# Mutating a nanobody against a PBS lyase

A tryptophan, with its broad indole ring, lay on a helical face of a PBS lyase from an unclassified Methanoculleus, among many charged side chains. This face was the target for a nanobody. All structures and binding outcomes here were computer predictions, with nothing measured.

Target sequence (possibly a single domain): MFIAALDHDEAPYRWGAAEALGRMRDERAVEPLIKRLHDDDWRVRLKAAWSLGQIGDPRALPHLRRLMKDRSEAVADMAGEAVRGIQTRMLRKRKED

Starting nanobody: QVQLQESGGGSVQAGGSLTLSCAASGYTDGLFAMGWFRQAPGKENEGVAAISIYTGKTTYADSVKGRFTISRDNAKDTVYLRMNSLKPEDTAIYYCASLMLARLSREFFHYWGQGTQVTVSS

Structure prediction before any mutation:
């Protein structure tokens, strides 16, 4: 199961699992992916941020905003994109109601 | 899953201009960035330009800075590459791509179209 692989010892398995969960847009993955935003490996952090943006659950917003200060410029940029993407979808949903 | 459709390729004389278009369809809510890469005969793929859908940040290859402009039509899920001051070395197949991030490194590429030919005559 991809959620269990988020805790794998090897980073490539962790970032592969993070990406797969984002492609599935599985809302059960939100909290596990939020934990991966603190991963030692920058690719794991990047994929987790991307995947949270794909899932679109507002629970991720406070965590992604903190990630915008990440030491990796790519991770910080990805966090910003994910925040804007989630916010935009939230605004669009309100207009459609 | 997103589908990308390029258009606007063709032949021009050196110094001329062309504008390429890429229309995205399907599930576009997850589309964070779009960009262009090109493949010239006998050369490796080169990232050309990329734009963030949500933040608007742009990135350009050094070889095209000042000549090419990437832009986006928010209402149509369409990205444009305006190519001015074209040179024979710009001759290539140009591919539209979706990206995780508006960066030209191949590791951020997700999906890509079938390509459109641009030919620049001297």
């Amino acid at each position: 199961m991809f959620i269990a692989a988020l805790d794998h010892d090897e980073a490539p398995y962790r970032w592969g699992a993070a990406e797969a969960l984002g492609r599935m847009r599985d809302e059960r993955a939100v909290e596990p992916l939020i934990k991966r935003l603190h991963d030692d490996d920058w690719r794991v952090r990047l994929k987790a941020a991307w995947s949270l943006g794909q899932i679109g659950d507002p629970r991720a917003l406070p965590h992604l905003r903190r990630l915008m200060k990440d030491r990796s410029e790519a991770v910080a940029d990805m966090a910003g994109e994910a925040v804007r993407g989630i916010q935009t979808r939230m605004l669009r949903k309100r207009k459609e109601d | 899953q997103v589908q990308l459709q390029e258009s606007g390729g063709g032949s021009v004389q050196a110094g001329g201009s062309l504008t390429l278009s890429c229309a995205a369809s399907g599930y576009t809510d997850g589309l964070f960035a779009m960009g262009w890469f090109r493949q010239a005969p006998g050369k490796e793929n080169e990232g050309v330009a990329a734009i963030s859908i949500y933040t608007g940040k742009t990135t350009y290859a050094d070889s095209v800075k000042g000549r090419f402009t990437i832009s986006r039509d928010n209402a149509k899920d369409t990205v444009y590459l305006r190519m001015n001051s074209l040179k024979p070395e710009d001759t290539a197949i140009y591919y539209c791509a979706s990206l995780m991030l508006a960066r030209l490194s191949r590791e951020f590429f997700h999906y890509w179209g079938q390509g459109t030919q641009v030919t620049v005559s001297s």

Residues were numbered sequentially along each chain, without an antibody numbering scheme. Each mutant was compared with the parent sequence, the best design up to that point. Initially, the binder's F32 and M100 both lay against that tryptophan, target W50.

## G30->A, F32->I and S52->R

With G30->A, F32->I and S52->R, the binder was expected to bind far less tightly. No reliable pose emerged. In CDR1, the G30 backbone had hydrogen-bonded to target Q54, and F32 had nestled among target W50, G53, M78, E81 and A82. In CDR2, S52 had hydrogen-bonded to target E81. Losing the ring or crowding position 52 could each have been responsible.

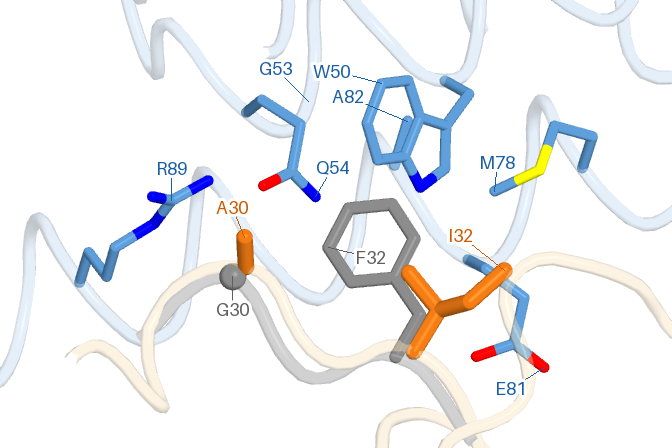
F32->I and G30->A overlaid on the parent pose near target W50, Q54 and E81, with old side chains gray, new ones orange and target residues blue. These views use one predicted model apiece and draw its polar contacts as dashes; some don't hold up in repeat predictions, and the text doesn't count them.

## Y54->H, R103->L and Y111->M

The mutant carrying Y54->H, R103->L and Y111->M was predicted to associate much less readily. It could not be placed with confidence. Y54 had covered target R84, G85 and T88, R103 in CDR3 had formed a salt bridge with target D77, and Y111 had hydrogen-bonded to target R23. Leucine could not replace that bridge, although no mutation was tested alone.

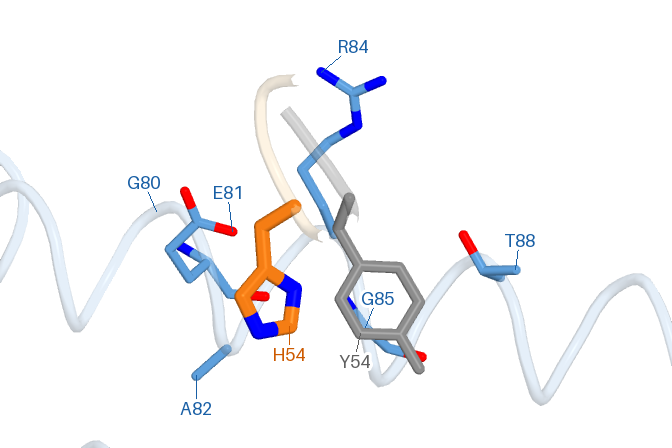
Y54->H overlaid on the parent pose beside target R84, G85 and T88.

## S52->T, T55->Q and R103->N

Introducing S52->T, T55->Q and R103->N sharply lowered predicted binding. The pose became uncertain. Both short hydroxyl side chains had hydrogen-bonded to target E81, and branching or lengthening them may have spoiled the geometry. Asparagine also lacked the charge that R103 had offered target D77.

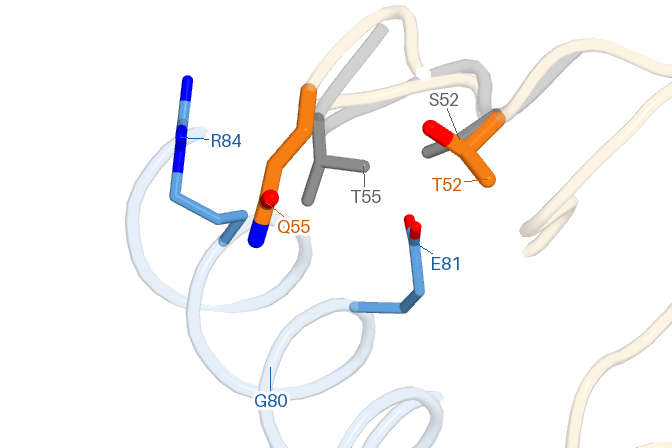
T55->Q and S52->T overlaid on the parent pose near target G80, E81 and R84.

## G30->I, F32->Y and L101->V

G30->I, F32->Y and L101->V made the nanobody a stronger binder in the model. I30 kept the backbone bond to target Q54 and added packing against target Q54 and R89. Y32 retained most of the ring's contacts and gained a hydrogen bond to the backbone of target G53. V101 touched only target D77, whereas leucine had also reached A74 and M78. Nearby, binder D29 switched its salt bridge from target R92 to R23.

The added CDR1 contacts plausibly outweighed the losses, but credit could not be divided. All three mutations entered the parent sequence.

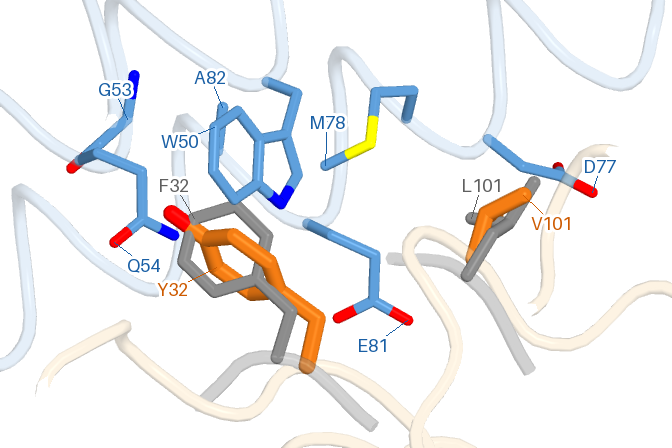
F32->Y and L101->V among target W50, G53, D77, M78 and E81.

## S52->Q, M100->E and F108->L

Predicted binding after S52->Q, M100->E and F108->L was far weaker. No dependable complex was found. Besides replacing the serine bonded to target E81, this mutant put a charge where M100 had lain against target K47 and W50. It also removed the F108 ring from target W42, L46 and A74, a patch suited to a broad hydrophobic group.

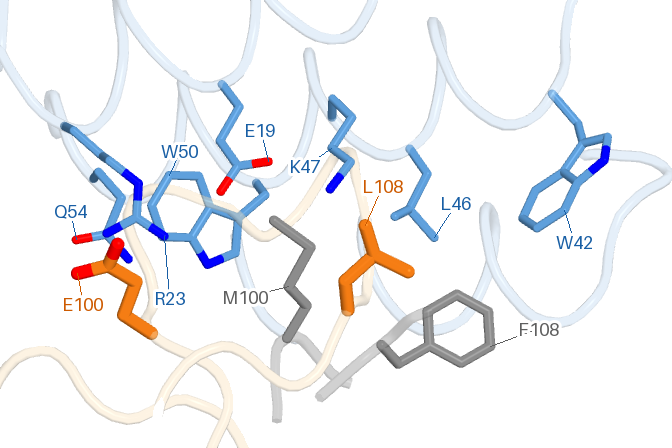
M100->E and F108->L overlaid on the parent pose near target W42, L46, K47 and W50.

## D29->G, R103->K and F108->D

When D29->G, R103->K and F108->D were introduced, the computed verdict was severe impairment. The binder lacked a convincing pose. Glycine forfeited the salt bridge to target R23, and aspartate brought charge to the hydrophobic patch. Lysine stayed positive, but might not have bridged both target E73 and D77, as arginine's wider guanidinium group did in the parent.

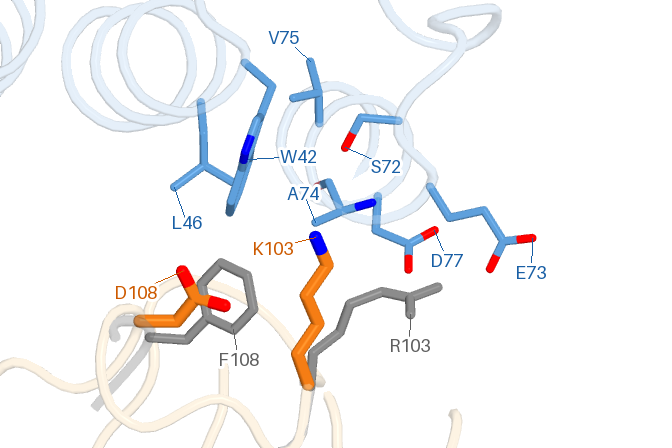
R103->K and F108->D overlaid on the parent pose near target W42, L46, E73 and D77.

## V101->A, F108->K and H110->S

With V101->A, F108->K and H110->S, much looser binding was expected. Its placement was again unreliable. The side chains that had met target D77 (V101) and W50 (H110) both shrank, while a charged residue replaced F108. Together these changes probably stripped too much packing from CDR3.

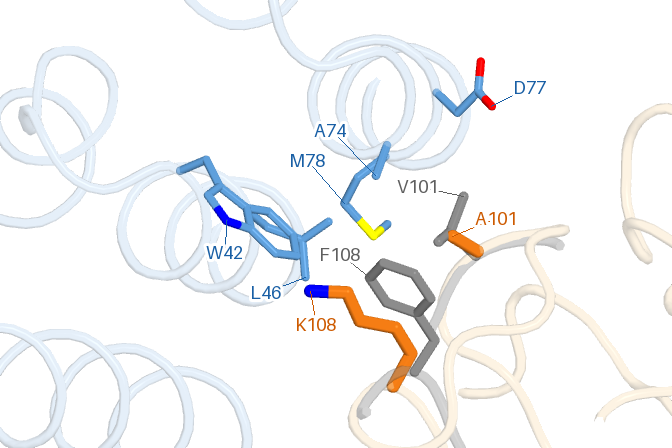
F108->K and V101->A overlaid on the parent pose near target W42, L46 and D77.

## Y32->H, Y54->M and E107->K

The Y32->H, Y54->M and E107->K mutant associated far less readily in the prediction. No trustworthy arrangement resulted. Two tyrosines that had covered target helices were lost. E107 had touched target W42 and paired with target R43, so reversing its charge may have added repulsion.

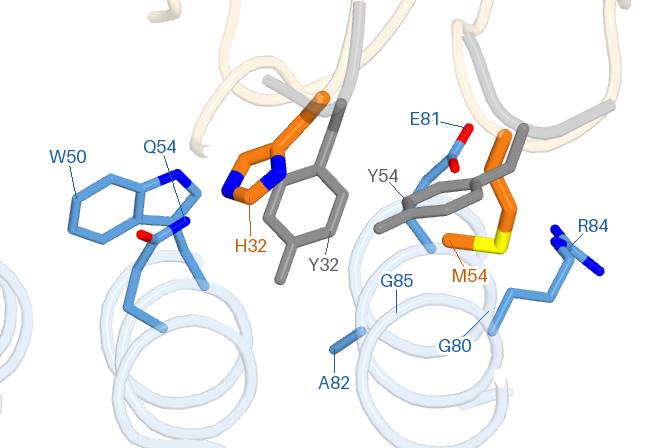
Y32->H and Y54->M overlaid on the parent pose near target W50, E81 and R84.

## Y32->Q

Introducing Y32->Q alone greatly reduced predicted binding. Glutamine kept contact with target E81 but lost W50, M78, A82 and the hydrogen bond to G53. New backbone bonds from CDR2 to target E81 did not compensate. This single mutation suggested that the site needed the ring's bulk, which a flexible polar side chain could not supply.

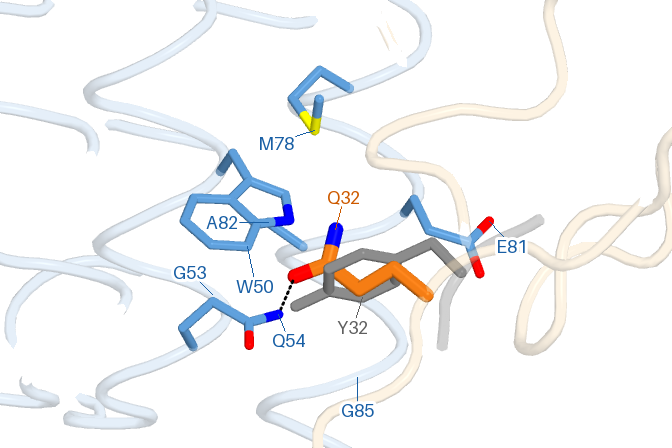
Y32->Q among target W50, G53, M78, E81 and A82.

## H110->Q

H110->Q left the nanobody a stronger predicted binder. Histidine had rested on target W50, whereas glutamine only grazed W50 and R23. Meanwhile, binder M100 gained contact with target L46. The slimmer side chain may have let CDR3 settle better, though its own contacts did not explain the gain. Q110 joined the parent sequence.

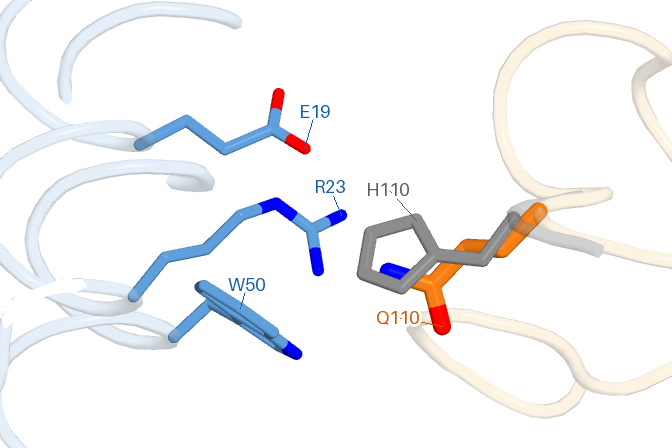
H110->Q beside target E19, R23 and W50.

## L31->I

Computed binding after L31->I was much weaker. The mutant had no well-defined pose, yet L31 had made no consistent target contact, so contacts offered no explanation. Branching closer to the backbone may have disturbed CDR1 between I30 and Y32.

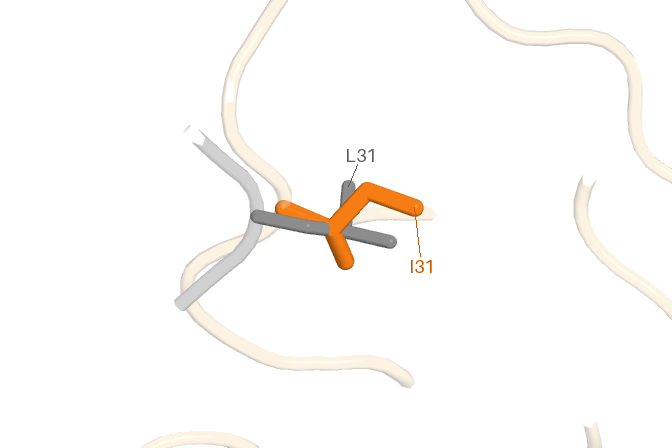
L31->I overlaid on the parent pose, with no target residue near enough to draw.

## I30->F, Y54->V and Y111->H

When I30->F, Y54->V and Y111->H were introduced, the predicted result was impairment. F30 preserved the contacts with target Q54 and R89, but V54 reached only target R84, giving up G85 and T88. Position 111 lost its faint contact with target R23, and binder M100 left target L46. Reduced coverage at position 54 was a plausible contributor.

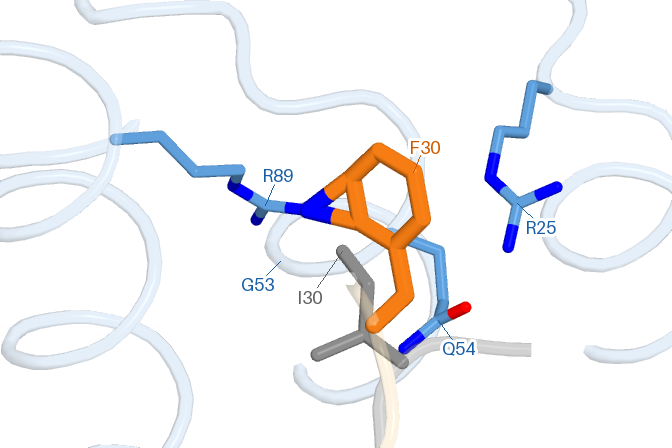
I30->F beside target R25, G53, Q54 and R89.

## D29->V, V101->L and F108->Y

With D29->V, V101->L and F108->Y, the binder was expected to hold far less tightly. Its pose was unresolved. Leucine at 101 had been accommodated in the starting design, which directed suspicion toward the lost D29 bridge to target R23 or the new hydroxyl near target W42, L46 and A74.

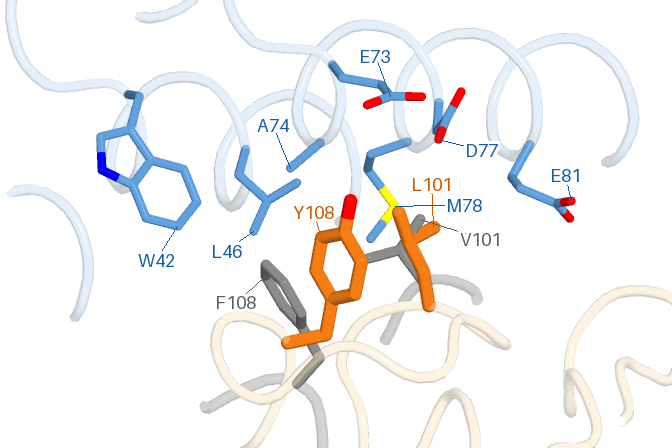
F108->Y and V101->L near target W42, L46, A74, D77 and M78.

## T28->Y, I30->A and R103->A

The mutant with T28->Y, I30->A and R103->A was modelled as associating much less readily. Y28 lost the backbone bond to target R25. A30 kept its bond to target Q54 but shed its packing, and binder Y32 lost packing against target G53 and A82. A103 abandoned both salt bridges, and a new one from binder K57 to target E73 evidently fell short.

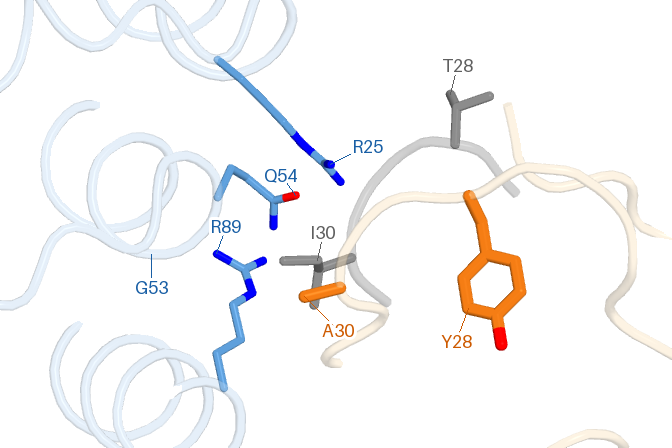
I30->A and T28->Y near target R25, Q54 and R89.

## S52->G, T58->I and F109->Y

Introducing S52->G, T58->I and F109->Y raised predicted binding. Glycine gave up the serine's hydrogen bond to target E81, but the backbone of binder I53 gained one, perhaps because CDR2 could approach more closely. Neither position 58 nor 109 contacted the target steadily, before or after. In CDR1, I30 replaced D29 against target W50, and D29 lost its bridge to target R23. No mutation could be singled out, and all three were carried forward.

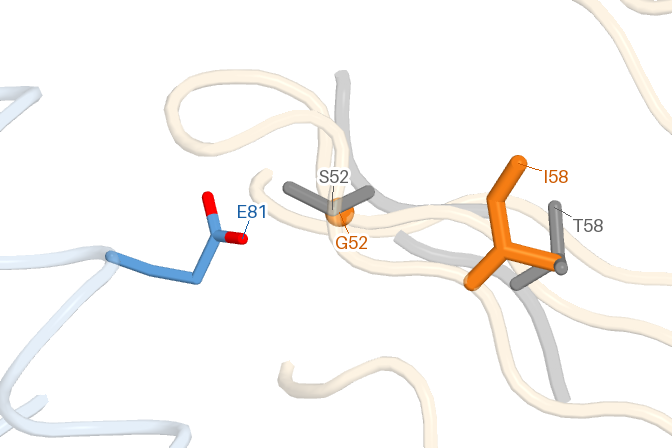
S52->G and T58->I with target E81.

## G52->K

Predicted binding after G52->K was far weaker. No credible pose remained, although lysine might have seemed a natural partner for target E81, which glycine had only brushed. Every residue larger than serine tried here had appeared in a much poorer mutant, and this isolated mutation suggested a shortage of room.

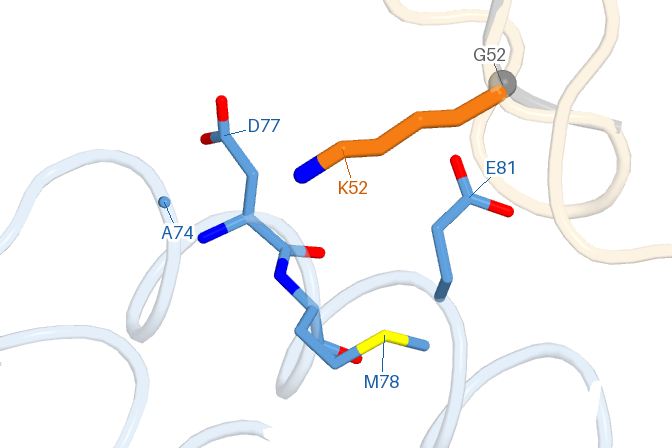
G52->K overlaid on the parent pose near target A74, D77, M78 and E81.

## The resulting design and the target's preferences

The best design combined G30->I, F32->Y, S52->G, T58->I, L101->V, F109->Y and H110->Q. It was predicted to bind far better than the starting nanobody, with a confidently modelled interface.

Final sequence: QVQLQESGGGSVQAGGSLTLSCAASGYTDILYAMGWFRQAPGKENEGVAAIGIYTGKITYADSVKGRFTISRDNAKDTVYLRMNSLKPEDTAIYYCASLMVARLSREFYQYWGQGTQVTVSS

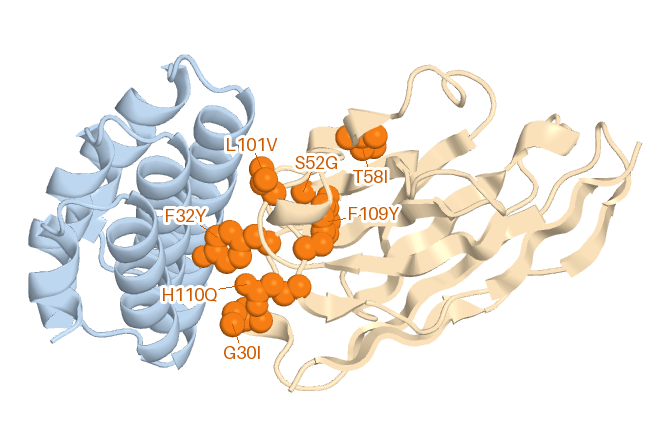
The final complex, with the target pale blue, the binder pale orange and side chains differing from the start as orange spheres.

The predictions favored an aromatic ring at binder position 32, between target W50 and M78, with I30, L99 and M100 also covering W50. They favored a very small residue at 52, with T55 and the CDR2 backbone hydrogen-bonding to target E81. Glutamine was preferred to histidine at 110, where it finally bonded to target E19 and R23.

Evidence from combined mutations, and so less certain, supported keeping binder Y54 over target R84, G85 and T88, and F108 on target W42, L46 and A74. It likewise supported complementary charges, with binder R103 facing target E73 and D77, and binder E107 facing target R43.

The clearest changes to avoid were glutamine at 32, lysine at 52 and isoleucine at 31, the last showing that a residue could matter to predicted binding without steadily touching the target.